Student: I have a nanobody and its target, a CBS domain-containing protein from Gammaproteobacteria.

The target is: MHVADIMTTRLATIAMDDRLETIKEIFDQAPFRHLLVVEEGELVGVLTDTDLFQALSPYLGSQTEQLRDVQTLHKRAHQVMTRHPITVSPRMSLQAAASLMLDKGVSCLPVLDNGELVGIVTWKDLLRACINQGCFQG

The starting design is: QVQLQESGGGLVQPGGSLRLSCAASGTIFSLSTLGWYRQAPGKERELVASIYYVPLIKYAESVEGRFTISRDNVKNTLYLQMNSLKPEDTAMYYCRDRYSKSWGQGTQVTVSS

Modelled complex:
């Protein structure tokens, strides 16, 4: 099996200039934990819920919230995203993709085919495929 | 590649209403964010309304309360209901995936007495 067989093609994307307020609202309402940052049809970064959490004030929504805490919501995606994300081909084997995630310490791999963004594969996708193929059976 | 085609523009009097349509053809690769934009003569194109993959809608301040963006997933069509139209809403209106490289031909909305 290859990345193309399990990858997600309905992509969750944002622009470089989207504010963290909008990104937070997206993550609050969706089960996915990563967003692809796309500008002019080109993948320019990846933004995870962890990136968002680290960029926002821990006092948001608390009784001690101040204006400077609210201002962290005005930061933009390009200020917090991971640039130059590690990407894979749709033809890469699942074993190679899993090894790459482990070796590079990343939880997702955007999928490019001849420079075009065509999908994303996550560690959960790989784990699900492994379970379905019986990889834990002895 | 997604192809998006705008329609529904026209000439209306101030206070009138129009509903713009944006029909998608082909495979819609990214549905996470769709938007309506407008461009008046001599001005830069501006984002008017956005609809995200989650139930999240954002409007430009100048149109909030008057315009409503919606999507029909069965017909694969994006709409912009424009009420209480003003002369300053006169513009060429465009729809697209907010992050795509290209623009359609647009649909002209003209508000004049």
């Amino acid at each position: 099996m290859h990345v193309a067989d399990i990858m997600t093609t309905r992509l969750a994307t944002i622009a470089m200039d989207d504010r963290l307020e909008t990104i937070k609202e997206i993550f609050d309402q969706a089960p996915f934990r990563h967003l692809l940052v796309v500008e002019e049809g080109e993948l320019v970064g990846v933004l995870t819920d962890t990136d968002l959490f680290q960029a926002l004030s821990p006092y948001l929504g608390s009784q001690t919230e101040q204006l400077r805490d609210v201002q962290t919501l005005h930061k933009r995606a390009h200020q917090v995203m991971t640039r130059h994300p590690i990407t894979v081909s749709p033809r890469m084997s699942l074993q190679a993709a899993a090894s790459l995630m482990l070796d590079k310490g990343v939880s997702c791999l955007p999928v490019l085919d001849n420079g075009e963004l065509v999908g994303i594969v996550t560690w959960k996708d790989l784990l699900r495929a492994c379970i379905n193929q019986g990889c834990f059976q002895g | 590649q997604v192809q998006l085609q705008e329609s529904g523009g026209g000439l209306v009097q101030p206070g009138g209403s129009l509903r713009l349509s944006c029909a998608a053809s082909g495979t819609i690769f990214s549905l996470s964010t769709l938007g309506w934009y407008r461009q008046a003569p001599g001005k830069e194109r501006e984002l008017v309304a956005s609809i995200y993959y989650v139930p999240l809608i954002k409007y430009a301040e100048s149109v909030e309360g008057r315009f409503t963006i919606s999507r029909d997933n069965v017909k694969n069509t994006l709409y912009l209901q424009m009420n209480s139209l003003k002369p300053e809403d006169t513009a060429m209106y465009y729809c697209r995936d907010r992050y795509s490289k290209s623009w359609g031909q647009g649909t002209q909305v003209t508000v004049s007495s």

How does the nanobody sit?

Tutor: It has no reliably defined position on the target. All structures and binding outcomes here are computed, not measured. Numbering runs sequentially along each chain, and every substitution is in the nanobody.

Student: What does the first trial, Y52->K + K101->S, do?

Tutor: It is predicted to bind worse. CDR2 gains a positive charge and CDR3 loses one, but neither version has a dependable pose to explain the drop. The starting design remains the parent, the best so far.

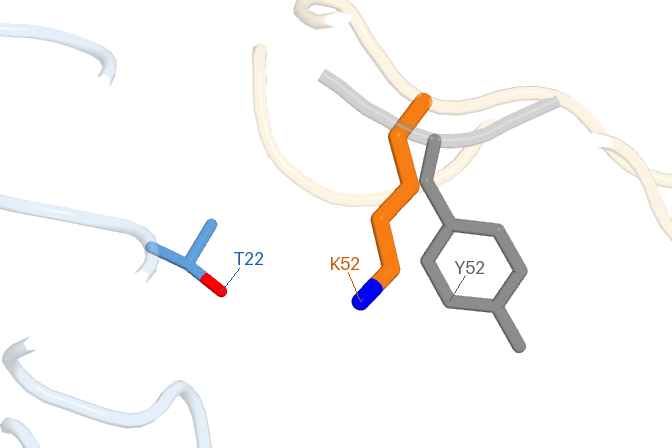
Y52->K near the target's T22, with the old side chain gray, the new one orange and target residues blue. Dashes in these pictures mark polar contacts in a single prediction; only those that persist from model to model count as bonds in the text.

Student: And Y52->R + P55->L + S100->D?

Tutor: Predicted binding is worse. CDR2 gives up an aromatic ring and a rigid proline while CDR3 gains an acid, and the placement stays uncertain.

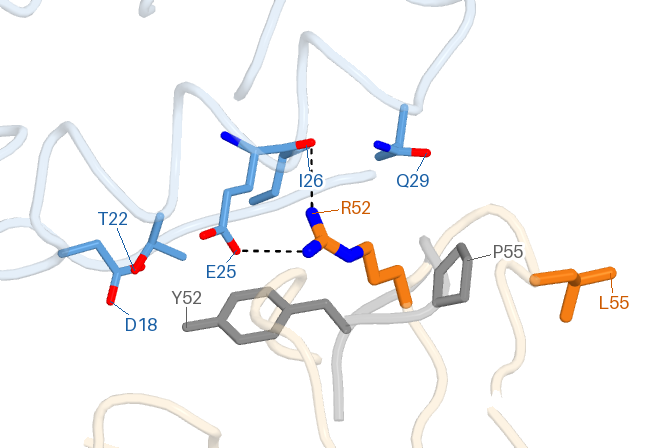
Y52->R + P55->L beside the target's D18, T22, E25, I26 and Q29.

Student: What about Y52->K + Y99->K?

Tutor: Trading both tyrosines for lysines is predicted to make binding worse. Again there are no trustworthy contacts to interpret.

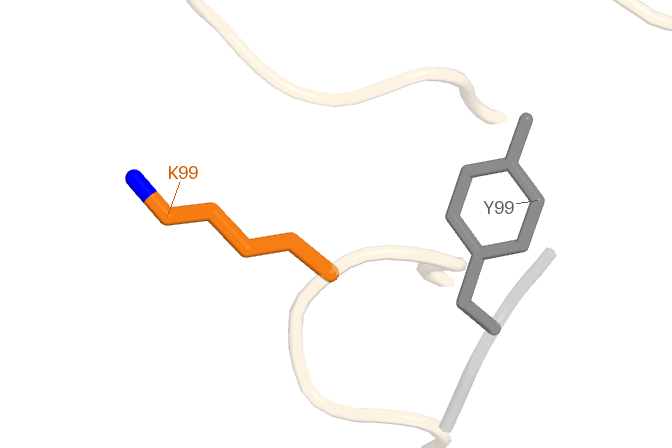
Y99->K, with no target residue close enough to draw.

Student: How does S32->G + L56->M fare?

Tutor: This variant is also expected to bind worse. It adds flexibility to the CDR1 backbone and a CDR2 side chain, without settling on the target.

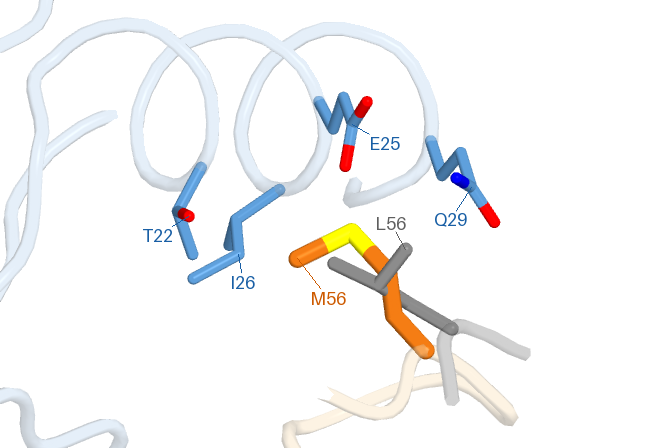
L56->M near the target's T22, E25, I26 and Q29.

Student: What happens with T33->A + Y99->G?

Tutor: It is predicted to bind far better and becomes the parent. A clear pose emerges: A33 in CDR1 grazes the target's T13, and G99 in CDR3 forms a backbone-to-backbone hydrogen bond with the target's G41. Smaller side chains may let the loops approach closely, though I cannot credit either substitution alone.

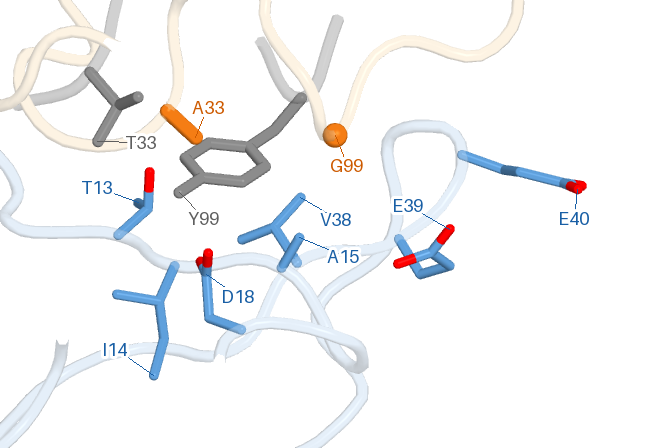
T33->A + Y99->G among the target's T13, I14, A15, D18, V38, E39 and E40.

Student: On that parent, what does L56->I + R98->F do?

Tutor: Predicted binding is far worse. The parent's L56 rests against T22 and E25 on a target helix, and its R98 forms a salt bridge with the target's D18. The variant has no reliable pose. Phenylalanine cannot pair with an acid, which is a plausible cause, although isoleucine's different branching could contribute.

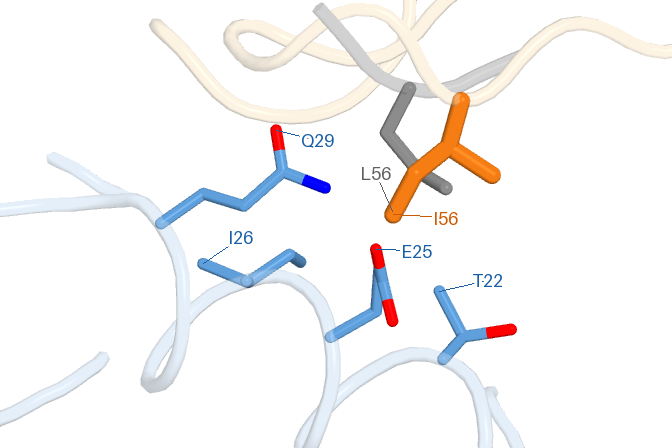
L56->I beside the target's T22, E25, I26 and Q29.

Student: And S32->I + Y52->E?

Tutor: That pair is predicted to bind far worse. The parent's S32 hydrogen-bonds to the target's T13, while its Y52 hydrogen-bonds to D18 and lies against D18, T22 and I26. Isoleucine has no hydroxyl, and glutamate would put a negative charge beside D18. Either might explain why the pose becomes uncertain.

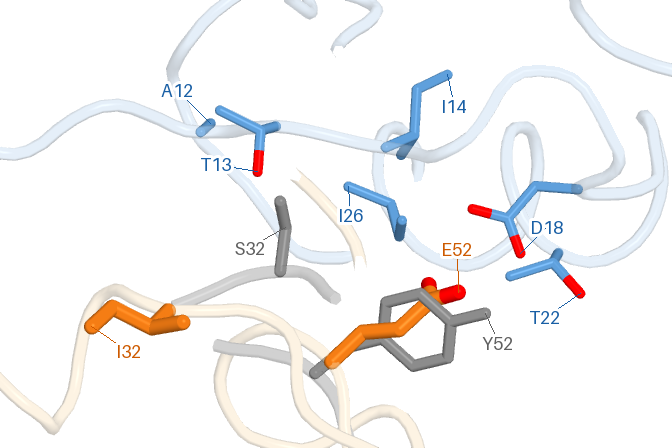
S32->I + Y52->E with the target's A12, T13, I14, D18, T22 and I26.

Student: What about Y53->G + S100->I?

Tutor: The prediction is far worse binding. The nanobody's Y53 covers a hydrophobic patch of the target's A12, I26 and F32, while S100 only brushes E40 and G41. Glycine leaves nothing to cover the patch, and isoleucine may crowd that target loop. No clear placement survives.

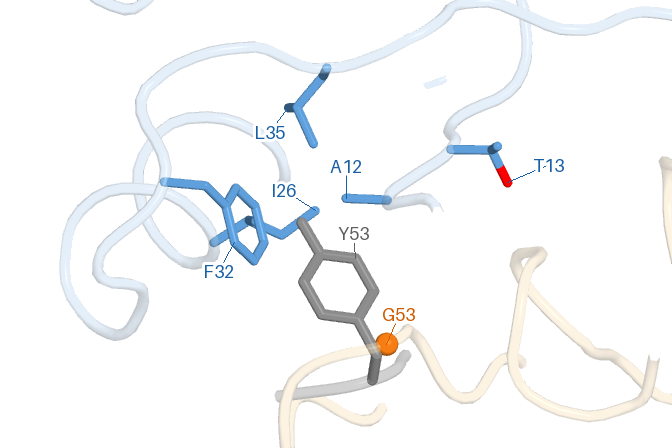
Y53->G facing the target's A12, T13, I26, F32 and L35.

Student: How about Y53->L + K58->Q?

Tutor: It too is expected to bind far worse, with no dependable pose. Leucine keeps position 53 hydrophobic but changes its shape. The parent's K58, in CDR2, leans on the target's T22 and forms a salt bridge with E25, which neutral glutamine cannot reproduce.

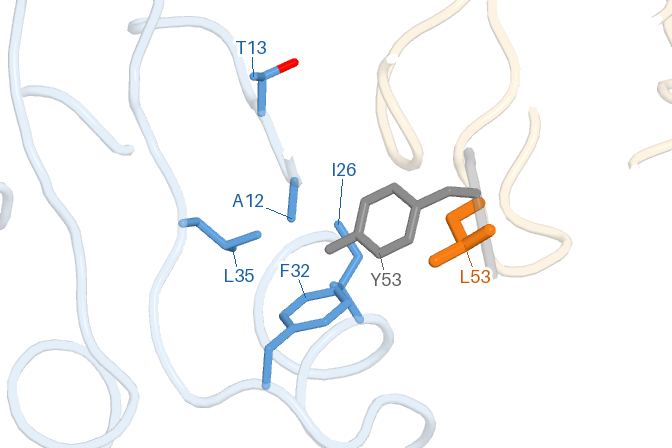
Y53->L facing the target's A12, T13, I26, F32 and L35.

Student: And L56->W + R98->F?

Tutor: Binding is predicted to be far worse, and the pose is unresolved. Tryptophan adds bulk where leucine meets the target's T22 and E25, and the salt bridge to D18 again loses its arginine. Both R98->F variants fare badly, which suggests that charge matters, but each also alters position 56.

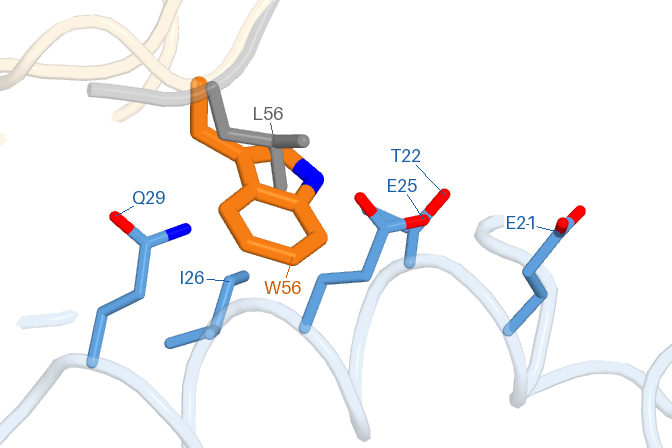
L56->W alongside the target's E21, T22, E25, I26 and Q29.

Student: What does K58->R + S100->G give?

Tutor: A design predicted to bind far better, which becomes the parent. R58 hydrogen-bonds to the target's T22, replacing lysine's packing there and its salt bridge to E25. G100 skims E40 and G41, as serine does. Elsewhere, the backbone of the nanobody's P55 gains a hydrogen bond to the target's Q29, and R96 gains a salt bridge with E40. The benefit may therefore come from a small resettling of both loops.

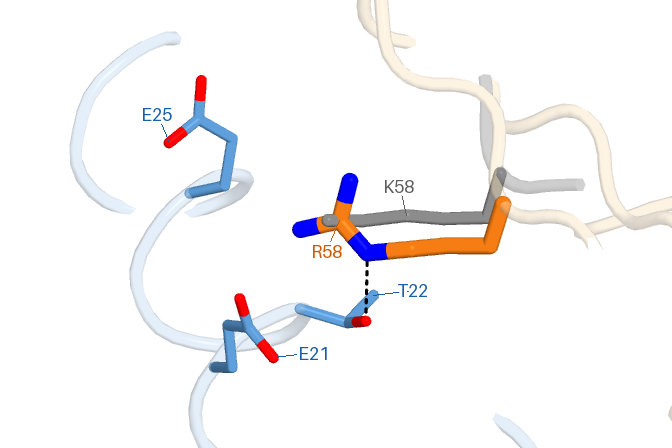
K58->R near the target's E21, T22 and E25.

Student: What about Y53->W + R58->E?

Tutor: It is predicted to bind far worse, although it keeps a pose. W53 still covers the target's A12, I26 and F32 and reaches L35, but lacks the tyrosine's packing and hydrogen bond at T13. E58 hydrogen-bonds to T22 and packs against it, yet brings an acid near the target's E25, where repulsion is plausible. The nanobody's P55 trades its hydrogen bond with Q29 for packing, and R98 loses touch with A15.

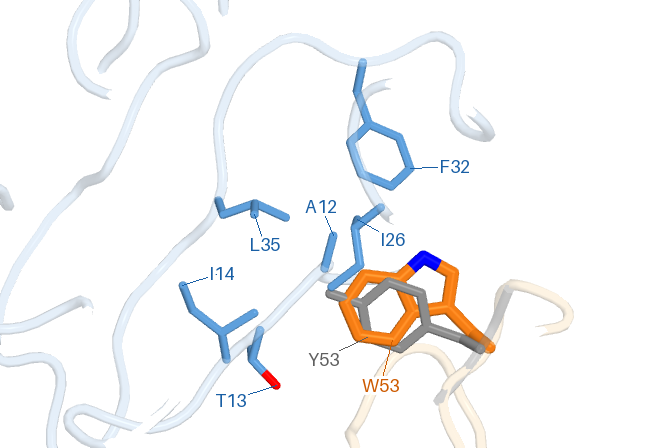
Y53->W with the target's A12, T13, I14, I26, F32 and L35.

Student: And Y53->R + L56->N + G100->R?

Tutor: Far worse binding is predicted, with no reliable placement. Arginine would bring charge to the hydrophobic patch under Y53, asparagine replaces leucine's nonpolar contact with the target's T22 and E25, and R100 adds bulk beside E40 and G41. Their effects cannot be separated.

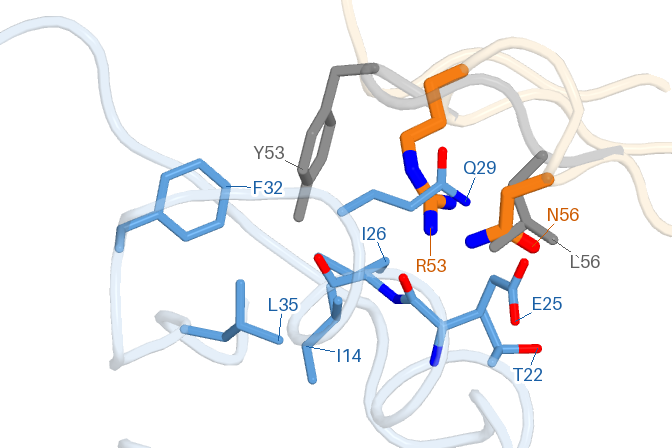
Y53->R + L56->N near the target's I14, T22, E25, I26, Q29, F32 and L35.

Student: How does Y52->V + K101->D come out?

Tutor: It is expected to bind far worse, and its position becomes uncertain. Valine lacks both the tyrosine's hydroxyl for the target's D18 and its broad ring for T22 and I26. The parent's K101 lies against the target's E40, so aspartate there would put like charges together.

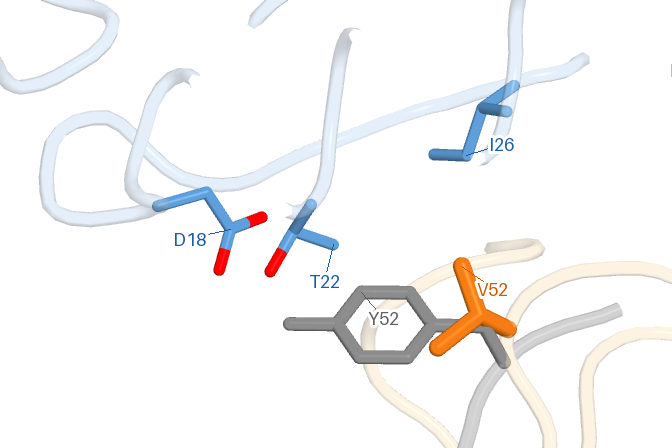
Y52->V facing the target's D18, T22 and I26.

Student: What happens with L31->G + Y53->A + L56->V?

Tutor: This one is predicted to bind better and becomes the parent. Position 31 in CDR1 gives up packing against the target's R10 and L11 for a backbone-to-backbone hydrogen bond with T13. A53 keeps only the F32 contact, and position 56 shifts from T22 and E25 to E25 and I26. The nanobody's P55 loses its hydrogen bond to Q29, but its A33 backbone now bonds to T13, Y52 reaches I14, and V54 meets A30.

Trimming these side chains together seems to allow a closer fit. Tyrosine is thus not essential at 53, and the earlier losses with glycine or leucine may owe something to their accompanying substitutions.

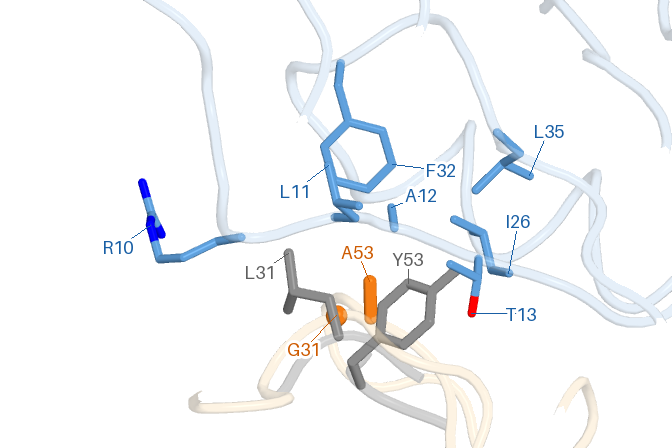
L31->G + Y53->A with the target's R10, L11, A12, T13, I26, F32 and L35.

Student: And G31->W + G99->N?

Tutor: Predicted binding is worse. W31 packs against the target's R10, A12 and F32 but loses glycine's backbone bond to T13. N99 keeps the backbone bonds to E40 and G41, adds hydrogen bonds to T13 and the backbones of I14 and V38, and rests against V38. However, the nanobody's R96 loses its salt bridge with E40, and R98 its contact with A15. The added bulk may disturb the fit more than the new contacts repay.

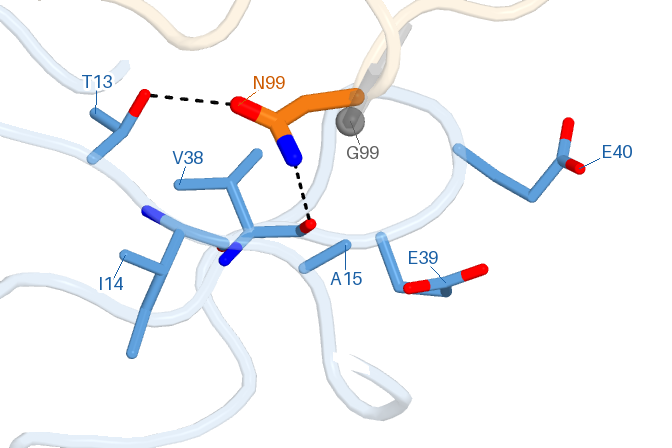
G99->N among the target's T13, I14, A15, V38, E39 and E40.

Student: Which design is best overall?

Tutor: The one carrying L31->G + T33->A + Y53->A + L56->V + K58->R + Y99->G + S100->G. It has a well-defined modelled interface and is predicted to bind far better than the starting design.

Its sequence is: QVQLQESGGGLVQPGGSLRLSCAASGTIFSGSALGWYRQAPGKERELVASIYAVPVIRYAESVEGRFTISRDNVKNTLYLQMNSLKPEDTAMYYCRDRGGKSWGQGTQVTVSS

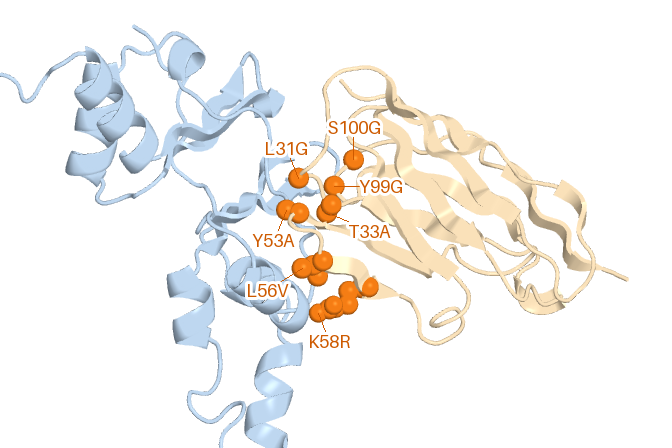
The final complex, with the target pale blue, the nanobody pale orange and side chains that differ from the start as orange spheres.

Student: So what does this target want from a binder?

Tutor: The predictions favor small residues that let backbones meet. The nanobody's G31, S32 and A33 hydrogen-bond through their backbones to the target's L11 and T13, and G99, beside G100, does so with E40 and G41.

In CDR2 they favor tyrosine at 52, bonding to the target's D18 and covering I14, T22 and I26. Compact hydrophobic residues surround it: A53 against the target's F32, V54 against Q29 and A30, and V56 against E25 and I26.

They also favor positive side chains facing the target's acids. R58 pairs with E25 in this design, R96 with E40 and R98 with D18, while K101 lies against E40 and G41.

The predictions argue against replacing Y52 or R98, putting acids at 52, 58 or 101, and adding bulk at 31, 99 or 100. Since every trial combines substitutions, these preferences are inferences from combinations.